An isoleucine on a loop of bacterial dephospho-CoA kinase sits in the middle of the site covered by this 94-residue minibinder, with hydrophobic and charged neighbors around it.

The target sequence is: MSKIILGLAGEIVSGKGTTAKYICENHSGSSHRFSTMLRDVAKRMYLEENRENLQKISTIFRENFFDDILSSVIAKDVESDQHNVIAIDGVRRLADIEYLKKIPGFKLVYIETDIKKRFERIISRGENSDDTTKTFEDFQKDHEREAEKQIKDLKNQAEYMIDNNGSLEELYRQIDKLII

The starting binder is: MSEEELQLLRLRIARREYRELKKILLKHGFKPVSDKEPNIEAMGPTKSAVWSFRKDDTIVLLAFRPRKGEAVLIVDDGDMEEEVPYEEADEYLQ

Modelled complex:
């Protein structure tokens, strides 16, 4: 079986983490996050692994070496990973694609989830609420005013689309088709 | 405690956590995406809300979840996406 590397992109709360977890648990895969290398640095330096320290580490490296350094690191980590199926949880920058696409077997996967479904996931995690319609409209307007440009660019470049508006079983079937 | 009393307790807890998380977000320099704040004080024990905040490239969703008796942050800073409970938020956002 050829090595398969799935770079996962999508809007906030689209299901990127769920997808990566499924791959690890059901396909004997591994997952990589950009934060993993930052946590490794913090651990080595005996620093707490909180957001402030991880951001400081990220900023120090990007400002003092080059802006795309974290993208280059994750690509090298993925190259050295011996698993047959690898998930990259949270491809967010176009530079990530430029480094990762050089690796044989890389597929950029965009996870599409309607804004209403993401809202429902944020507020209830599967519970019904009859009174949420007005607050959804406000959330939707916030999203439309501050739409993430880089995520839209990633969607346009994605070779593969996964529809996460249905059941977990439907999500898993689409993931399985990419791995075959 | 009756189910109604439990619902009202959860609502009070969720409102308290929401108010504190809002203060924490403003303290750390996050600004709301829009001026339309959900009126969580007028909302009953079953109505949830989300209010979006931004600082630089970091997006934070302040989620009001009265049915669970909580409010949380969902933080996406380009490197990480995390759900952060009330108790951890101040330290997390430093």
């Amino acid at each position: 079986m050829s090595k398969i590397i799935l770079g996962l992109a999508g809007e906030i709360v689209s299901g990127k983490g769920t997808t990566a977890k499924y791959i690890c648990e059901n396909h004997s895969g591994s997952s990589h996050r950009f934060s993993t290398m930052l946590r490794d640095v913090a651990k080595r330096m005996y620093l707490e692994e909180n957001r402030e320290n991880l951001q400081k580490i990220s900023t120090i490296f990007r400002e003092n070496f080059f802006d795309d350094i974290l993208s280059s690191v994750i690509a090298k980590d993925v190259e050295s990973d011996q698993h047959n199926v690898i998930a990259i949880d949270g491809v967010r920058r176009l530079a990530d694609i430029e480094y990762l696409k050089k690796i044989p077997g890389f597929k950029l996967v965009y996870i599409e989830t309607d804004i209403k479904k993401r809202f429902e996931r944020i507020i209830s995690r599967g519970e019904n609420s009859d009174d949420t319609t007005k607050t959804f409209e406000d959330f939707q307007k916030d999203h439309e005013r501050e739409a993430e440009k880089q995520i839209k660019d990633l969607k346009n470049q994605a070779e593969y689309m996964i529809d996460n508006n249905g059941s977990l079983e439907e999500l898993y079937r689409q993931i399985d088709k990419l791995i075959i | 405690m009756s189910e109604e009393e439990l619902q009202l307790l959860r609502l009070r807890i969720a409102r308290r956590e929401y108010r504190e998380l809002k203060k924490i977000l403003l303290k750390h320099g996050f600004k709301p995406v829009s001026d339309k704040e959900p009126n969580i004080e007028a909302m009953g024990p079953t109505k949830s809300a989300v209010w979006s905040f931004r600082k630089d490239d970091t997006i934070v969703l302040l989620a009001f979840r009265p049915r669970k008796g909580e409010a949380v942050l969902i933080v996406d800073d380009g490197d990480m996406e995390e759900e952060v409970p009330y108790e951890e938020a101040d330290e997390y956002l430093q």

That isoleucine is the target's I12. The binder lays its strands across it and the target's I122 and F139, while acidic binder residues reach toward the target's K16, R39 and R92. Every structure and effect described here is a model's prediction, unverified by experiment. Each mutant builds on the running best, initially the starting binder.

The first mutant changes V to E at position 50 and E to M at position 81. V50 rests against target F119, I122 and F139, while E81 touches target I12 and V13 and forms a salt bridge with K16. According to the prediction, the pair makes the binder far worse at holding the target. No reliable bound arrangement emerges. Burying a charge and losing a salt bridge could both contribute.

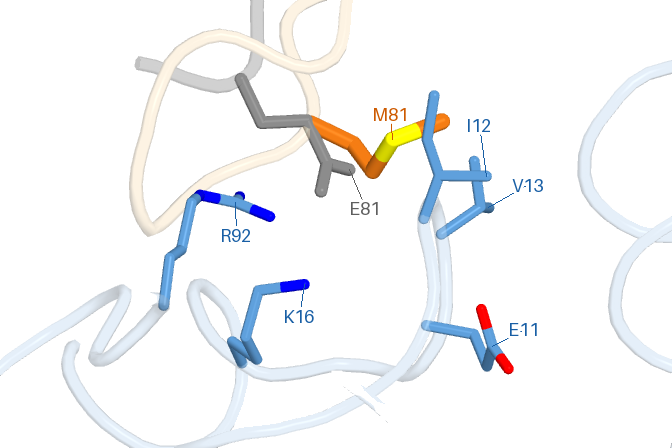
E to M at position 81, overlaid on the earlier pose near target E11, I12, V13, K16 and R92, with the old side chain gray, the new one orange and the target blue. Dashes in these pictures mark polar contacts in a single prediction; the description keeps to bonds found in a majority of the models.

Next come T to Y at position 46, which grazes target S129 and D131, and V to E at position 75, which has no steady partner. In this mutant, the predicted hold is about unchanged, so neither is kept. Y46 only brushes the target, and E75 pairs with target R51, a gain perhaps offset by contacts lost elsewhere.

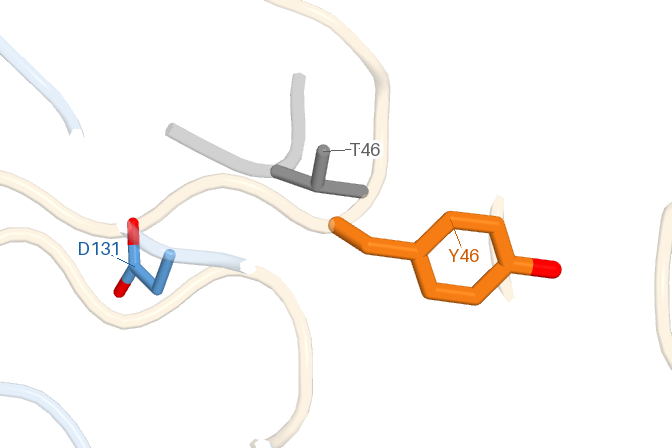
T to Y at position 46, near target D131.

L to F at position 61 and I to N at position 74 alter two strand residues lying on target I12 and I122. Computed affinity turns out lower. The model cannot place this mutant confidently. The ring may crowd the hydrophobic patch, or polar asparagine may suit it poorly.

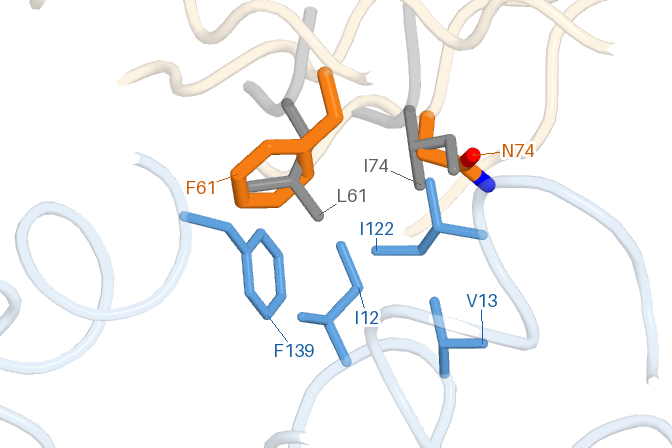
L to F at position 61 and I to N at position 74, with target I12, V13, I122 and F139.

S to M at position 52 replaces a small strand residue touching target D142. In silico, this should raise affinity, and the mutant becomes the running best. M52 reaches along a target helix to D142, H143 and E146, and binder R54 gains a salt bridge with E146. The longer side chain probably fills space that serine leaves empty.

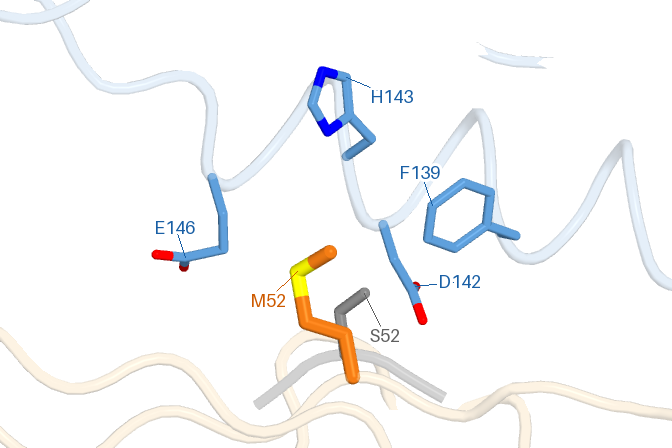
S to M at position 52, with target F139, D142, H143 and E146.

K to E at position 47 comes with I to L at position 59. K47 leans on target D131, and I59 skims target I12 and E146. The predicted effect is stronger binding, and both carry forward. L59 settles onto target I12, while E47 makes only glancing contact. Leucine's shape may fit better, though the two effects cannot be separated.

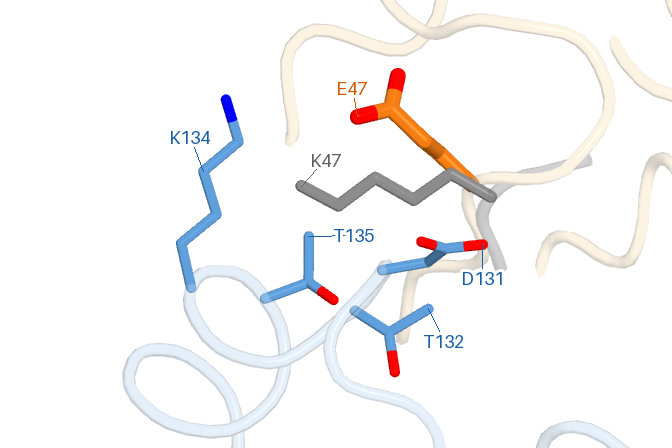
K to E at position 47, near target D131, T132, K134 and T135.

S to L at position 48 and A to L at position 49 enlarge two residues contacting target T135, with S48 also touching I123. Predicted binding trails the running best by a wide margin. Both leucines keep those contacts, but binder S34 loses target D142 and binder L59 loses target I12. The added bulk may shift the whole binder.

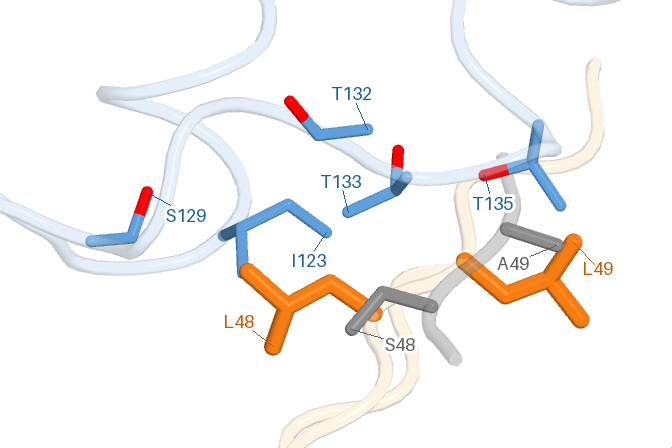
S to L at position 48 and A to L at position 49, near target I123, S129 and T135.

G to M at position 78 and M to G at position 80 move a methionine along a loop. G78 hardly reaches target G90 and R92, and M80 lies against target R33. This mutant is predicted to hold the target better, making it the running best. M78 nestles among target S35, L38, L54 and Q55, plausibly giving the loop an anchor, while G80 touches little.

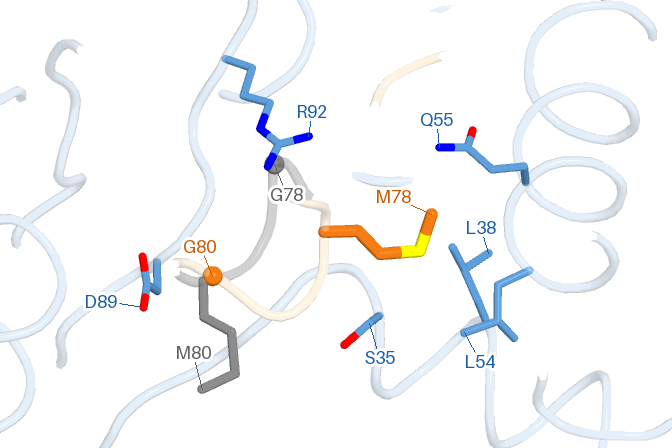
G to M at position 78 and M to G at position 80, with the old binder overlaid on the new pose near target S35, L38, L54, Q55 and D89.

R to I at position 65 is paired with D to P at position 79. R65 hydrogen-bonds to the backbone of target I122, and D79 engages target S35 and R39. This mutant's modelled hold is much weaker. I65 retains only target I123, and P79 makes a backbone hydrogen bond to target R33. Lost polar contacts at either position could be responsible.

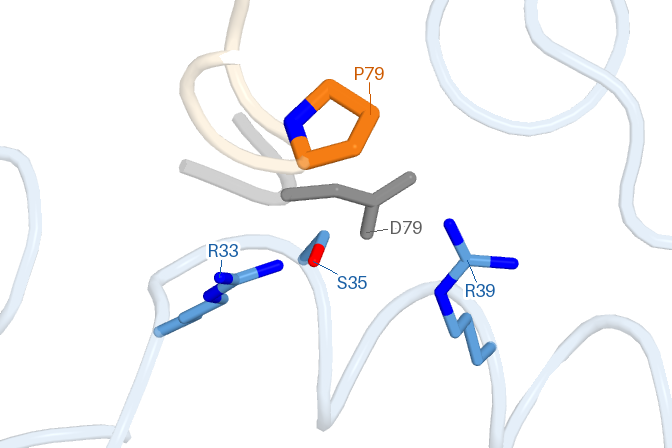
D to P at position 79, with target R33, S35 and R39.

D to Q at position 77 neutralizes a loop residue that pairs with target R51 and bonds through its backbone to target R92. Predicted affinity comes out about the same, and D77 stays. Q77 still lies against R51, suggesting that this salt bridge is dispensable.

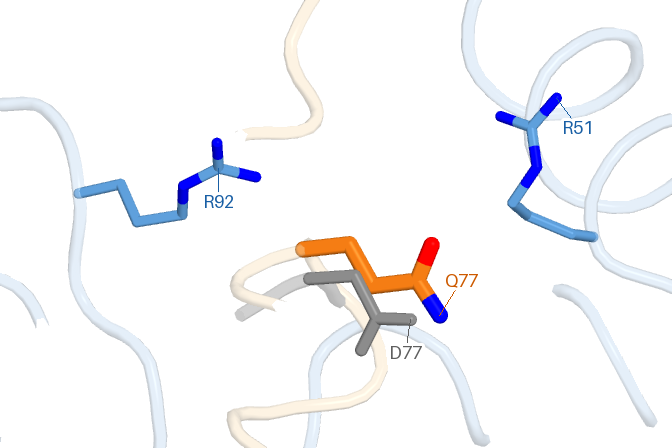
D to Q at position 77, with target R51 and R92.

Another mutant combines S to G at position 48, beside target I123 and T135, with D to E at position 79, beside target S35 and R39. By computation, these should raise affinity, and both are kept. G48 makes little contact. E79 preserves the R39 salt bridge, presses against S35 and adds a backbone hydrogen bond to target R33. Glutamate's reach may help, as may glycine's flexibility.

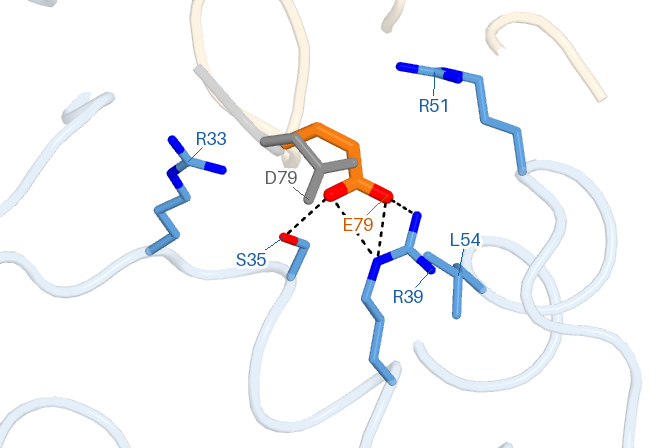
D to E at position 79, with target R33, S35, R39, R51 and L54.

D to M at position 77 and E to D at position 81 alter the partners of target R51 and the target V13 backbone, respectively. The expected effect is much weaker binding. M77 still touches R51 and D81 keeps the backbone bond, but binder D76 loses its salt bridge to target K16, and binder Y92 its hydrogen bonds to R51. The cost may therefore be indirect.

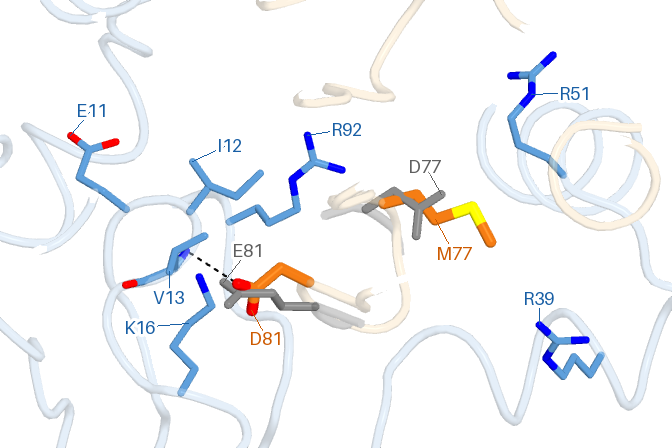
E to D at position 81 and D to M at position 77, near target I12, V13, K16 and R51.

L to F at position 59 accompanies M to T at position 78. L59 sits on target I12, and M78 on target S35, L54 and Q55. Modelled binding falls behind the running best. F59 shifts to target E146, and T78 keeps only a backbone hydrogen bond to S35. Both give up hydrophobic contact, a likely reason for the drop.

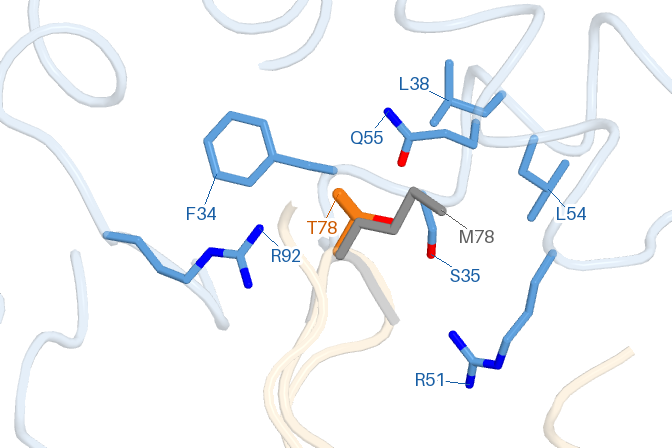
M to T at position 78, near target S35, L38, L54 and Q55.

K to M at position 36 changes a salt-bridge partner of target D138, while L to S at position 61 changes the residue spanning target I12, I122 and F139. The prediction is a binder far worse at holding on. M36 touches target D138 and K141 without pairing charges, and S61 scarcely reaches I12. A gap in the hydrophobic patch is a plausible cause, alongside the missing bridge.

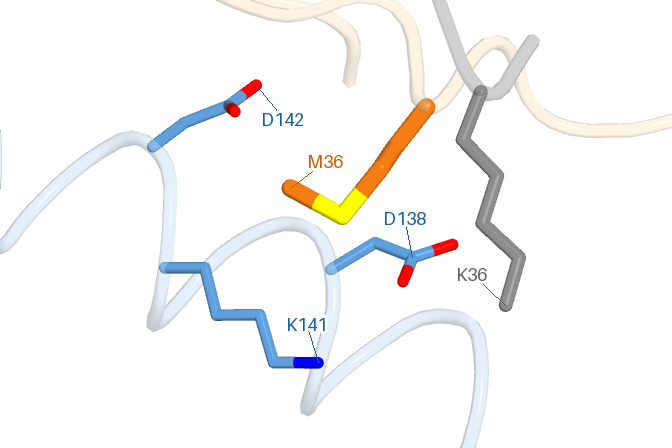
K to M at position 36, with target D138, K141 and D142.

R to Y at position 65 and E to Q at position 79 remove two charges. R65 contacts target I122, I123 and S124, and E79 pairs with target R39. Here the computed hold is far weaker. Y65 keeps the bond to I122 but moves onto target R125 and G126, while Q79 offers R39 only a hydrogen bond. Either the altered packing or the lost charge pair could matter.

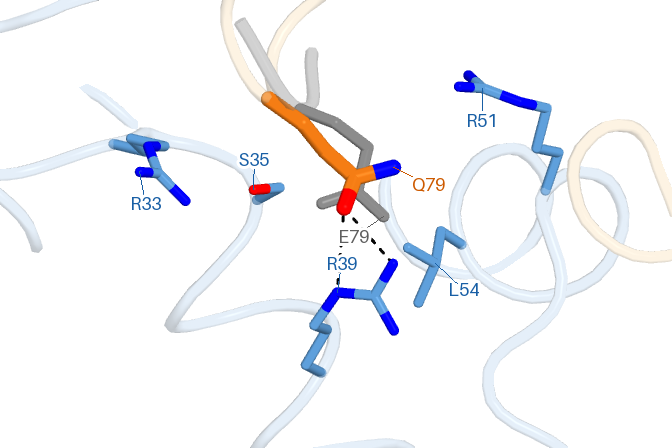
E to Q at position 79, with target R33, S35, R39, R51 and L54.

D to K at position 76 comes with M to S at position 78. D76 touches target I12 and pairs with K16, and M78 lies among target S35, L54 and Q55. Predicted affinity ends up lower. K76 still touches I12 but cannot pair with another lysine, and S78 merely grazes target R92, probably too short to fill methionine's place.

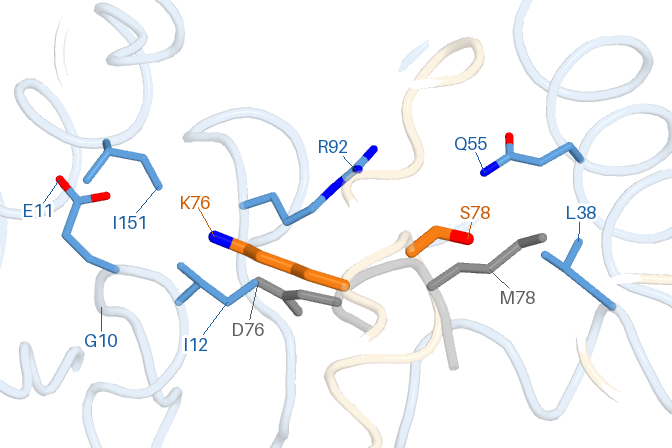
M to S at position 78 and D to K at position 76, near target I12, L38, Q55 and R92.

L to G at position 61 joins Y to H at position 92. L61 covers target I12, I122 and F139, and Y92 rests on and hydrogen-bonds to target R51. In silico, these should lower affinity sharply. H92 keeps the hydrogen bonds without the packing, and G61 hardly meets I12. As with serine, removing leucine's bulk probably leaves a hollow.

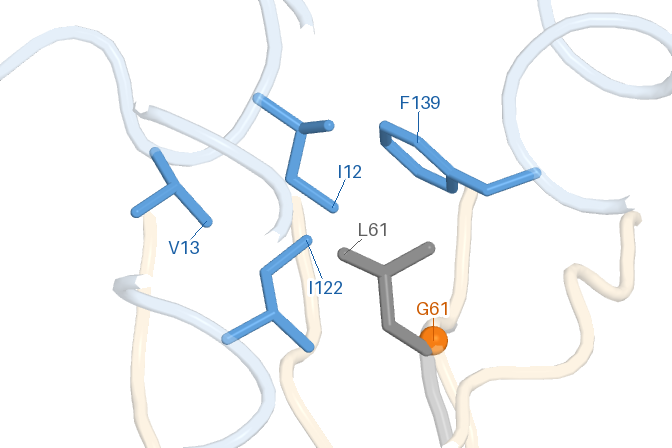
L to G at position 61, with target I12, V13, I122 and F139.

The overall best carries E47, G48, M52, L59, M78, E79 and G80, and is predicted to bind far better than the start. Its sequence is: MSEEELQLLRLRIARREYRELKKILLKHGFKPVSDKEPNIEAMGPTEGAVWMFRKDDTLVLLAFRPRKGEAVLIVDDMEGEEEVPYEEADEYLQ

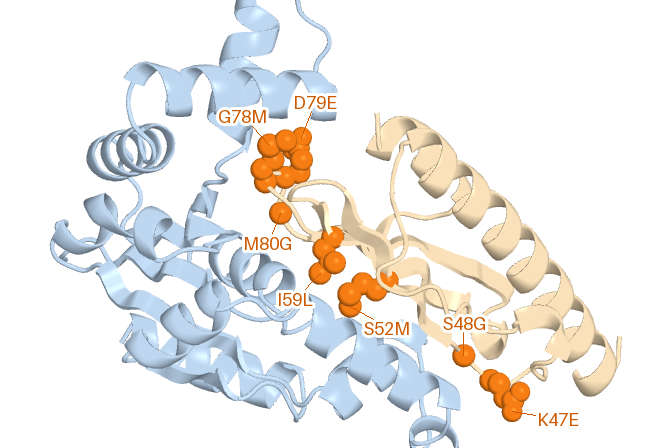
The final complex, with the target pale blue, the binder pale orange and side chains that differ from the start as orange spheres.

The predictions favor a binder with aliphatic side chains at positions 50, 59, 61 and 74, covering the target's I12, I122 and F139. They also favor long, flexible side chains nearby: M52 along the target helix bearing H143, and M78 against target L54 and Q55. Only the gain from M52 is isolated by a single mutation, so the other preferences are inferred from pairs.

Around that core, the favored binder offers D76 to target K16, E79 to target R39, K36 to target D138 and Y92 to target R51, while R65 and E81 hydrogen-bond to the target's backbone. The modelled results argue against charged, polar or aromatic replacements in the binder's hydrophobic patch, short side chains at positions 61 and 78, and added bulk across positions 48 and 49.